Side-chain replacements in a minibinder against an archaeal cupin

The target is the cupin type-2 domain-containing protein from Thermoprotei archaeon.

Target sequence: MCRGCLDLVVIIEPGDAEWVVVNEKVRRKVFSSGNLMFVIYDLDPGAEVPLHQHPEEQAGFIVKGEVEIYTDTTRRVLKEGSWYHFEPNEPHGGRVVGSQKALVVDVFTPPKKEFLEPSRK

Starting binder: GPSFSFKKLIKKGNYALAAALLAAAAFALAIIAEEEEEEGSSEEEEEFRRRMRRNFRNMEKEFREAEEEVKKES

Predicted structure:
């Protein structure tokens, strides 16, 4: 057992962050430690993240629901249990399809600074 | 078929990102469990949790297989 690791370990629990309302259909929880950021998205039917890009590398996992993922050249519907990856500055977007909510987890490296700022600026 | 594989990330040297995604999926399971305590449990919710646990185990297996494959190639 590594007792000394507790002095260097950051422990993150679900309640350590609050749901932040992004818009009427999108809420997120953000957790950041070191060079990683975890974002949990709670998405209503019809929620959409428009095509965009950012320098942070990103991977994600569909926990619940179905999400159409698009890049500037492709569109694909991903079901729960699927996961995806975007290179730095790769254009991408997505939308919840069907009548069910979606729950998605994204990981970014390095952390996206925009998500660390208060949503009311 | 699958849109992505852990083997690709690990071969590119993005092991930390692949491992972090696996941890994030487990963390999402914990959040769902907390929300269920408030609402109670229905047959649909229990079925969803069984699917999600299965999907997570598949992801873990894919990650371990990718790790082993990369080690063999090095």
């Amino acid at each position: 057992m590594c007792r000394g690791c507790l002095d260097l370990v950051v422990i993150i629990e679900p309640g350590d962050a609050e749901w932040v309302v992004v818009n009427e259909k999108v809420r997120r929880k953000v957790f950041s430690s070191g060079n990683l950021m975890f974002v949990i998205y709670d998405l209503d039917p019809g929620a959409e993240v428009p095509l965009h890009q950012h320098p942070e590398e990103q991977a994600g996992f569909i926990v619940k629901g179905e999400v159409e993922i698009y890049t500037d050249t492709t569109r694909r519907v991903l079901k729960e249990g699927s996961w995806y990856h975007f290179e730095p500055n790769e254009p991408h977007g997505g939308r919840v399809v069907g009548s069910q909510k979606a729950l998605v987890v994204d990981v970014f490296t390095p952390p996206k600074k925009e998500f660390l700022e208060p949503s009311r600026k | 078929g699958p849109s992505f594989s852990f083997k690709k990330l690990i071969k590119k040297g993005n092991y930390a990102l692949a491992a972090a995604l696996l941890a994030a999926a487990a963390f999402a399971l914990a959040i769902i469990a907390e929300e269920e305590e408030e609402e109670g449990s229905s047959e649909e919710e229990e079925e969803f949790r069984r699917r999600m646990r299965r999907n997570f185990r598949n992801m873990e297996k894919e990650f371990r297989e990718a790790e082993e494959e990369v080690k063999k190639e090095s």

Every structure and binding outcome here comes from computation, not experiment.

1. With Phe4→Leu + Asn55→Arg, affinity for the target is expected to decrease. In the starting binder, our first reference, Phe4 lies in a loop against target Trp83, Tyr84 and His85, while Asn55 in helix 3 rests on target Gly81. The candidate cannot be placed reliably on the target. Leucine may cover the aromatic patch less well, or arginine may be too long for its site, but the effects cannot be separated.

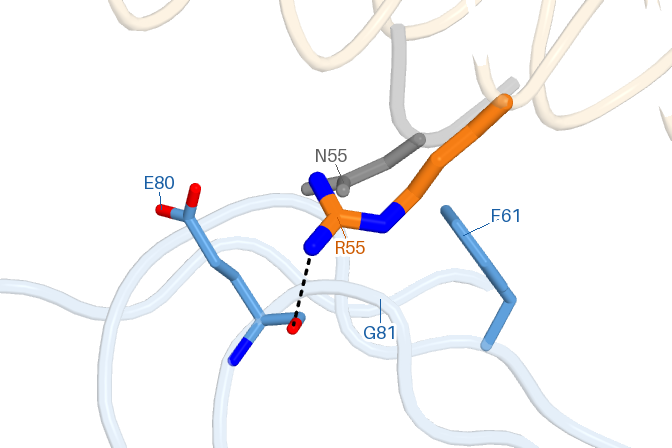
Asn55→Arg near target Phe61, Glu80 and Gly81, with the old side chain gray, the new one orange and target residues blue. Dashes in these pictures mark polar contacts in a single prediction; a bond that most other predictions lack is treated as absent in the text.

2. Phe27→Asn is predicted to leave binding about unchanged, so the reference stays. From helix 2, Phe27 spreads over target Ile12, Glu13, Pro14, Phe31 and Ile40, whereas asparagine only grazes target Val10, Ile11 and Ile12. Changes at the binder's N terminus may offset that loss: although Phe4 leaves target Trp83, Pro2 meets target Thr71 and Phe86, and Ser3 forms a backbone hydrogen bond with target His85.

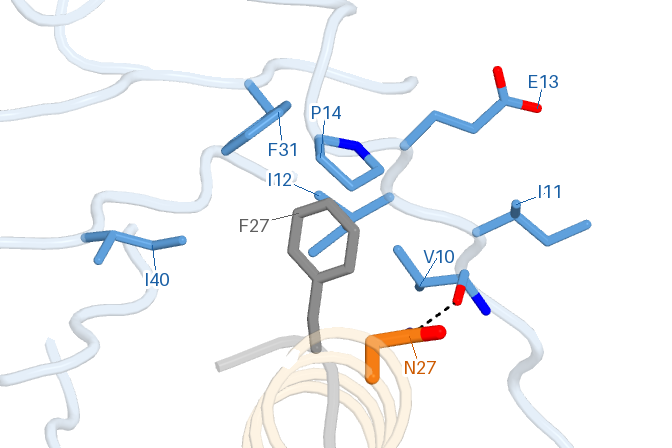
Phe27→Asn with target Val10 through Pro14, Phe31 and Ile40.

3. Introducing Ala25→Leu + Glu34→Val lowers predicted affinity, and the pair is dropped. Both positions are in helix 2, with Ala25 against target Phe61 and Glu34 against target Pro14. No dependable bound structure emerges. Leucine might crowd the target's ring, or valine might suit the helix less well than glutamate, but neither can be blamed individually.

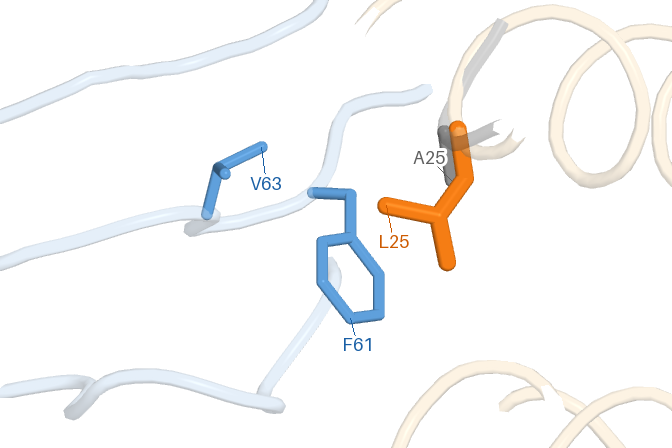
Ala25→Leu beside target Phe61 and Val63.

4. With Ala20→Glu, affinity is expected to stay roughly put, and alanine is retained. This helix 2 residue touches target Leu36 and Phe38, and glutamate keeps only Leu36. A charge beside hydrophobic residues is often costly, but here the methylene groups may do the packing while the carboxylate stays near water.

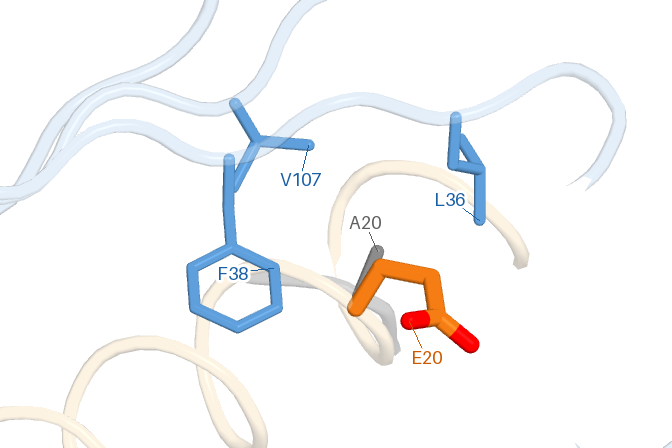
Ala20→Glu with target Leu36, Phe38 and Val107.

5. Ala25→Val is predicted to strengthen binding, and this candidate becomes the reference. The partner is target Phe61 both before and after. Valine's extra methyl groups probably fill the space against that ring more completely, improving a hydrophobic contact that already exists.

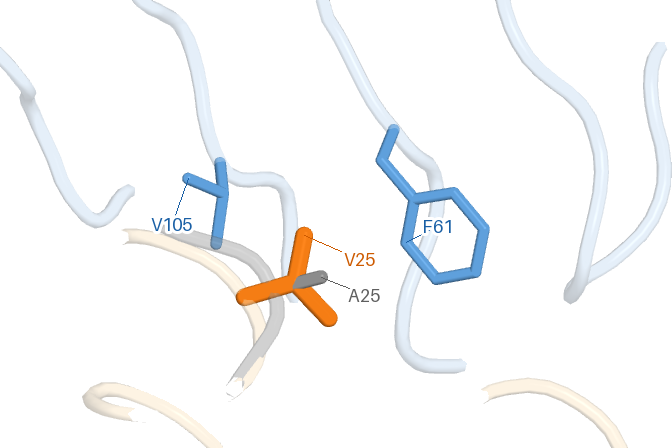
Ala25→Val beside target Phe61 and Val105.

6. Introducing Ala24→Asn + Val25→Ile leaves modelled affinity about the same, so neither is kept. In helix 2, Ala24 touches target Phe38. Asparagine also reaches target Val105 and Val107 and hydrogen bonds to the backbone of target Val39 and Asp106, while Ile25 stays on target Phe61. The new bonds may only repay the cost of stripping water from the amide. Other contacts shift as well, with binder Phe4, Phe27 and Asn55 all losing some packing.

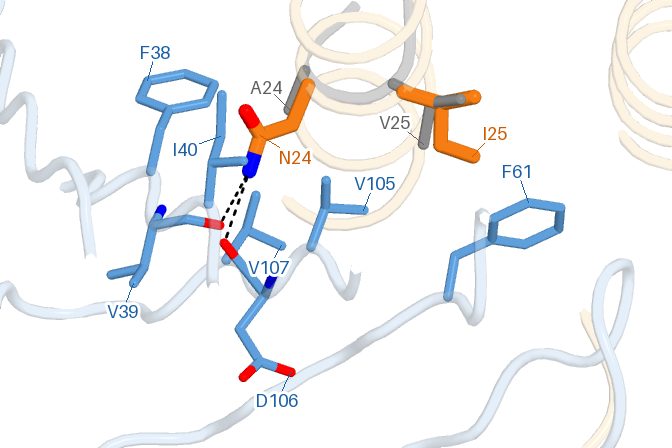
Ala24→Asn + Val25→Ile with target Phe38 through Ile40, Phe61 and Val105 through Val107.

7. With Ala24→Val, affinity is expected to fall sharply, and alanine stays. Where the reference sets a methyl group against target Phe38, this candidate yields no trustworthy placement. Size alone is a poor explanation, since asparagine is tolerated in candidate 6, albeit alongside Ile25. Valine branches right next to the backbone, which may put bulk where the helix must approach the target's sheet closely.

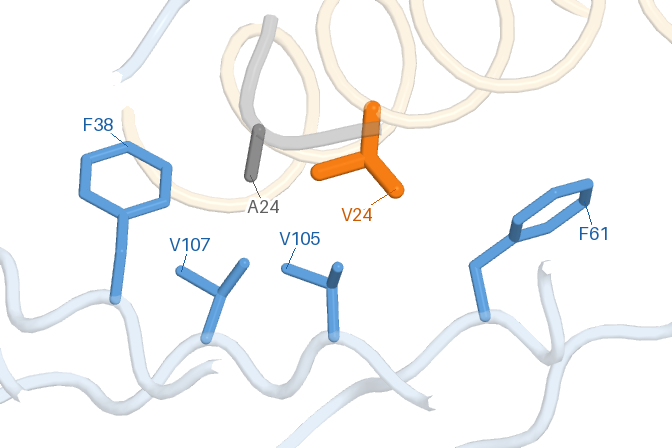
Ala24→Val among target Phe38, Phe61, Val105 and Val107.

8. Ser5→Ile + Phe27→Gly is predicted to weaken binding and is discarded. In the reference, loop residue Ser5 only brushes target Trp83, while Phe27 covers target Ile12, Glu13, Pro14 and Phe31. The new complex is too uncertain to read contacts from. Candidate 2 tolerates losing the ring, so glycine's tendency to loosen a helix is a plausible cause, though Ile5 could also contribute.

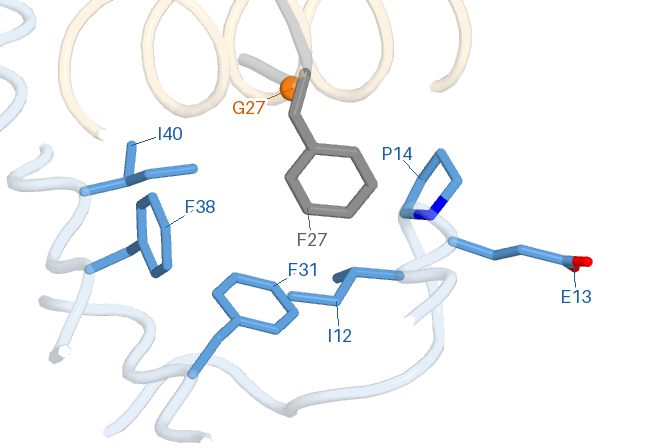
Phe27→Gly with target Ile12 through Pro14, Phe31, Phe38 and Ile40.

9. Introducing Leu9→Met + Ser74→Gln raises predicted affinity, and both enter the reference. Position 9 in helix 1 lies on target His85 either way, and the binder's C-terminal residue makes no lasting contact in either form. Elsewhere, the backbone of binder Gly1 gains a hydrogen bond to target Glu90, and binder Glu62 settles against target Trp83 as Leu21 leaves it. Flexible methionine may let the helices seat differently, but its contribution is not isolated.

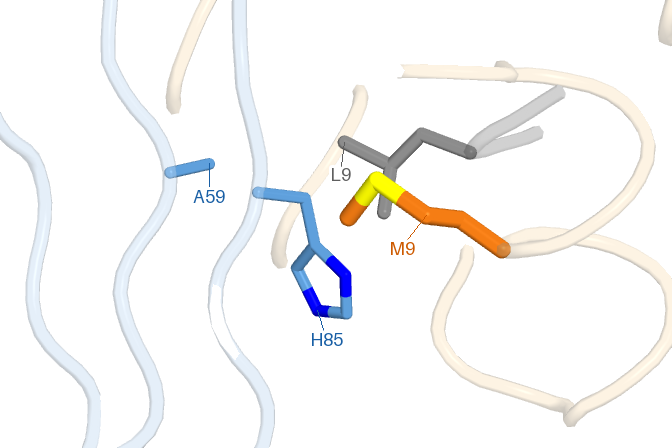
Leu9→Met near target Ala59 and His85.

10. With Asn55→Gln, affinity is expected to decrease, so asparagine remains. Binder Asn55 sits against target Gly81, whereas glutamine merely skims target Phe61, Glu80 and Gly81. Binder Met59 also loses target Trp83, and binder Ala28 loses target Ile40. Both side chains are amides, which suggests that the extra length fits poorly over the glycine.

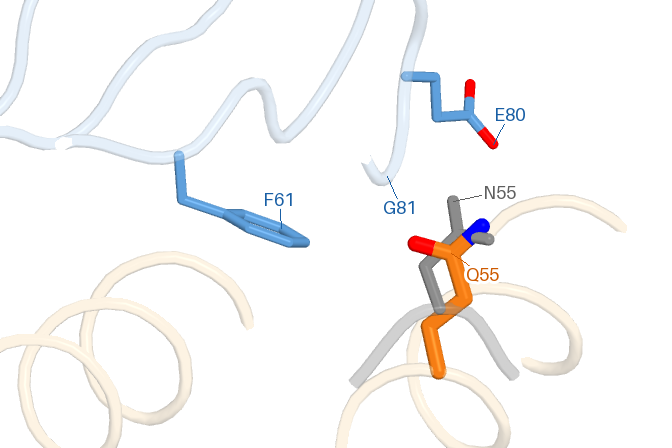
Asn55→Gln near target Phe61, Glu80 and Gly81.

11. Phe27→Leu is predicted to weaken binding and is not kept. Leucine holds on to target Ile12 and Phe31 but gives up Glu13, and the bond from binder Gly1 to target Glu90 disappears. The local contacts do not explain why leucine costs more than asparagine, which touches even less, though the two are tested on different references.

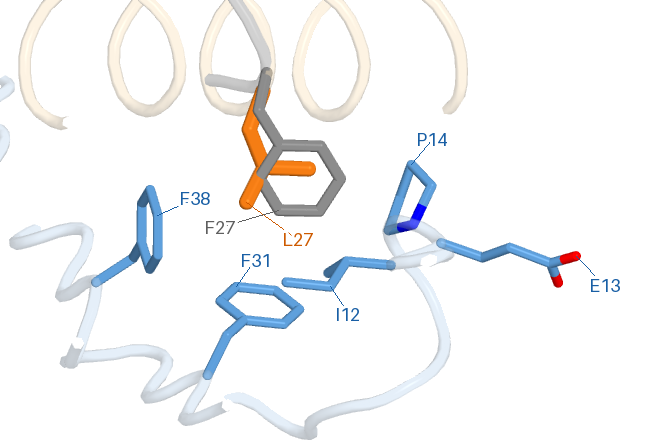
Phe27→Leu with target Ile12 through Pro14, Phe31 and Phe38.

12. Introducing Ala28→Val + Ile31→Met increases computed affinity, giving a new reference. In helix 2, Ala28 reaches only target Ile40, while valine adds target Val63 and Val105. Met31 keeps target Pro14 and trades Phe31 for Ile40. Together they probably cover the sheet's hydrophobic face more fully, although the credit cannot be divided between them.

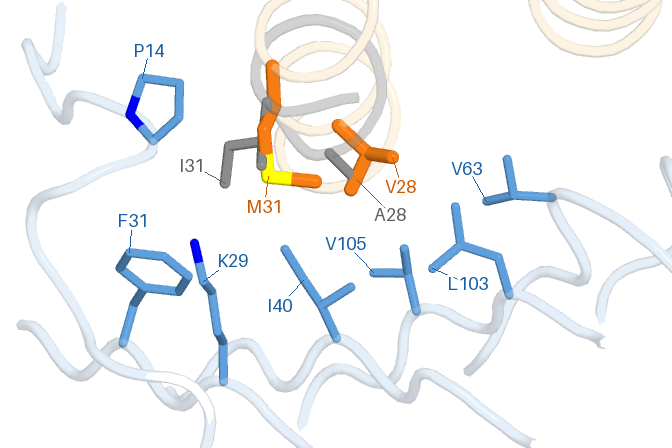
Ala28→Val + Ile31→Met with target residues including Pro14, Phe31, Ile40, Val63 and Val105.

13. With Asn14→Ser, affinity is expected to increase, and serine is carried forward. This helix 2 position hydrogen bonds to target Glu57 in both versions. The compact hydroxyl may meet the carboxylate with better geometry or less lost freedom. The contacts alone do not explain the gain, since the only other change is binder Met31 leaving target Pro14.

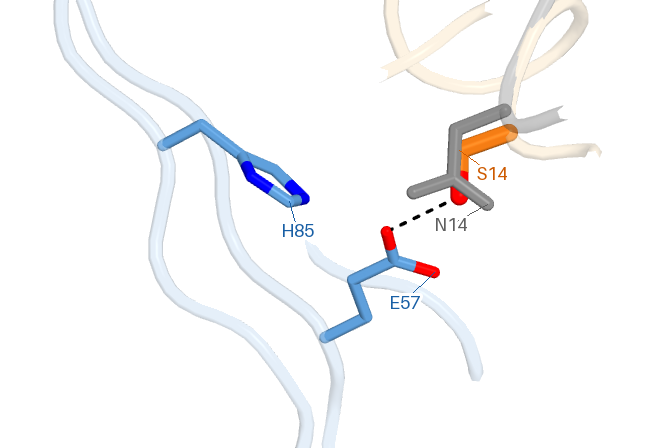
Asn14→Ser near target Glu57 and His85.

14. Met52→Phe + Met59→Leu is predicted to strengthen binding, and both join the reference. These helix 3 positions keep their partners: target Val63 for residue 52, and target Phe61 and Trp83 for residue 59. Binder Phe4, Met9 and Leu21 all gain packing against target Trp83, while Glu62 loses some. Side chains less flexible than methionine may help organize this hydrophobic cluster.

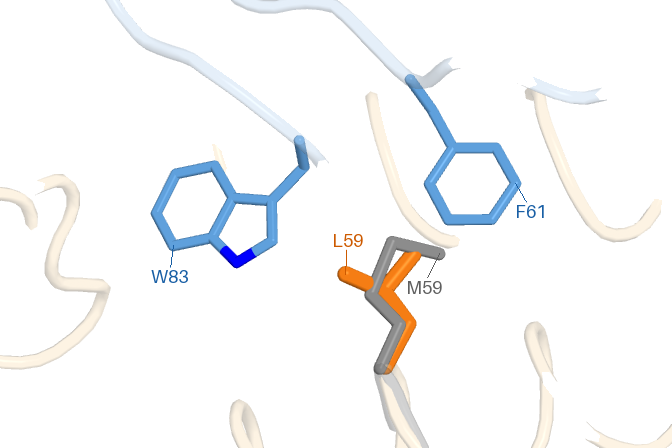
Met59→Leu beside target Phe61 and Trp83.

15. Introducing Leu21→Phe + Phe48→Ile greatly reduces predicted affinity, so the reference stands. In helix 2, Phe21 retains leucine's contacts with target Ala59, Gly60, Trp83 and Val107 and adds Phe61. In helix 3, Ile48 loses the ring's hold on target Val63 and Lys64, and binder Phe52 slides from Val63 to Lys64. Crowding at position 21, lost support at position 48, or both could be responsible.

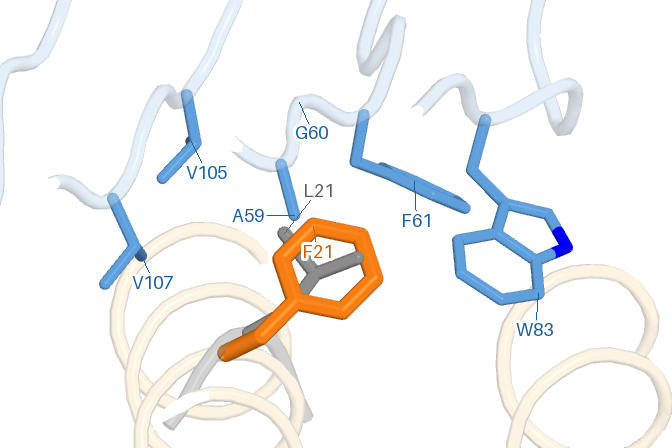
Leu21→Phe among target Ala59 through Phe61, Trp83, Val105 and Val107.

16. With Pro2→Ser + Glu62→Gln, affinity is expected to stay about level, and neither is adopted. Pro2 in the binder's N-terminal loop has no stable partner, whereas serine makes a backbone hydrogen bond to target Arg76. A bond from such a mobile end may be worth little. In helix 3, glutamine preserves glutamate's hydrogen bond to target Trp83, suggesting that the charge is dispensable.

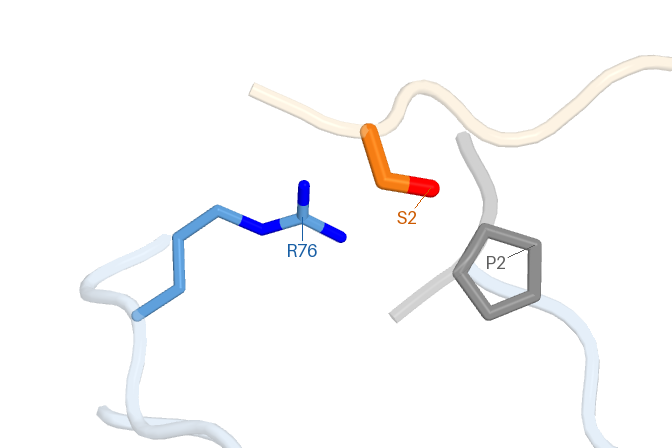
Pro2→Ser near target Arg76, with the old binder overlaid on the new pose.

17. Phe52→Met is predicted to leave binding essentially unchanged, and the reference keeps phenylalanine. Either hydrophobic side chain rests on target Val63. Because this undoes half of candidate 14 at little cost, it points to Met59→Leu as the main source of that gain.

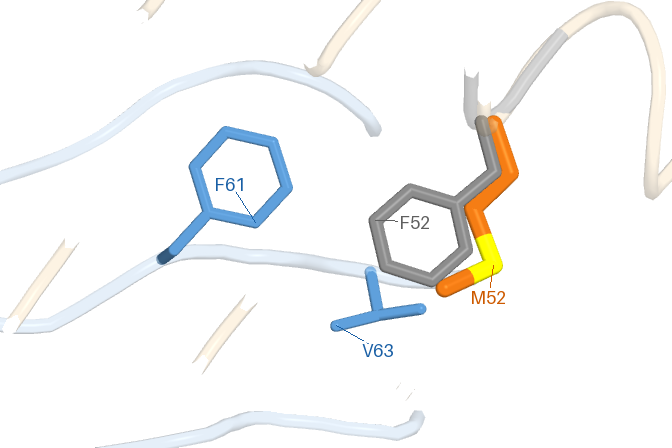
Phe52→Met beside target Phe61 and Val63.

18. Introducing Leu21→Asn causes a large drop in predicted affinity, and leucine is retained. Binder Leu21 spans target Ala59, Gly60, Trp83 and Val107, but asparagine reaches only Ala59. Target Trp83 also loses its packing with binder Phe4 and its hydrogen bond with binder Glu62. A polar amide probably leaves this hydrophobic center underfilled and unsettles its surroundings.

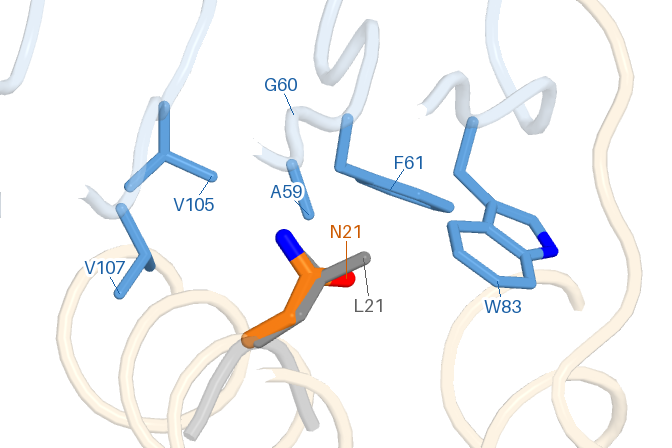
Leu21→Asn among target Ala59 through Phe61, Trp83, Val105 and Val107.

The best design overall is candidate 14, which carries Leu9→Met + Asn14→Ser + Ala25→Val + Ala28→Val + Ile31→Met + Met52→Phe + Met59→Leu + Ser74→Gln. It is predicted to bind far better than the starting binder, and its interface is modelled with confidence.

Final binder: GPSFSFKKMIKKGSYALAAALLAAVAFVLAMIAEEEEEEGSSEEEEEFRRRFRRNFRNLEKEFREAEEEVKKEQ

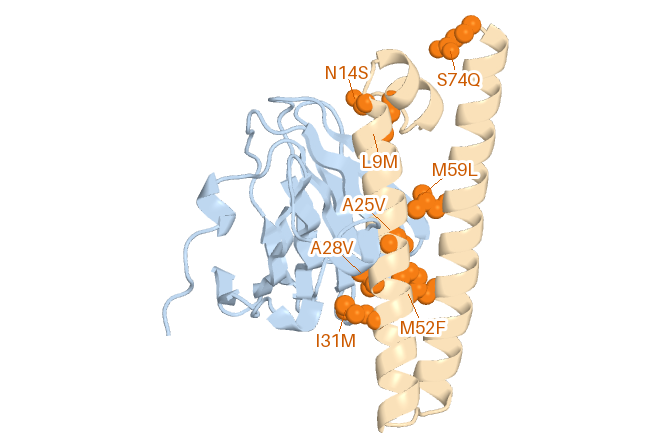
The final complex, with the target pale blue, the binder pale orange and side chains that differ from the start as orange spheres.

The predictions favor a binder that lays closely fitted hydrophobic side chains across the target's sheet. In helix 2, Leu17 and Leu21 cover the area around target Ala59 and Val107, small Ala24 sits by target Phe38, and Val25 meets target Phe61. Val28 and Met31, favored as a pair, extend the coverage over target Ile40. Binder Phe4, Phe6, Met9 and Leu59 gather around target Trp83, while Phe48 and either phenylalanine or methionine at position 52 cover target Val63.

Around that core, the favored polar residues are short where they sit close: serine at binder position 14 for target Glu57, and asparagine at 55 over target Gly81. Position 62 supplies a hydrogen bond acceptor to target Trp83. Binder Lys12 and Arg51 form modelled salt bridges with target Glu87 and Glu80, respectively, though no replacement tests them.

On the binder, the predictions argue most strongly against asparagine at 21 and valine at 24, and also against glutamine at 55 and leucine at 27. Enlarging Leu21 to phenylalanine while swapping Phe48 for isoleucine is heavily disfavored as a pair. Added bulk has to match the local space: the same alanine-to-valine replacement improves predicted binding at position 25 and sharply weakens it one residue earlier.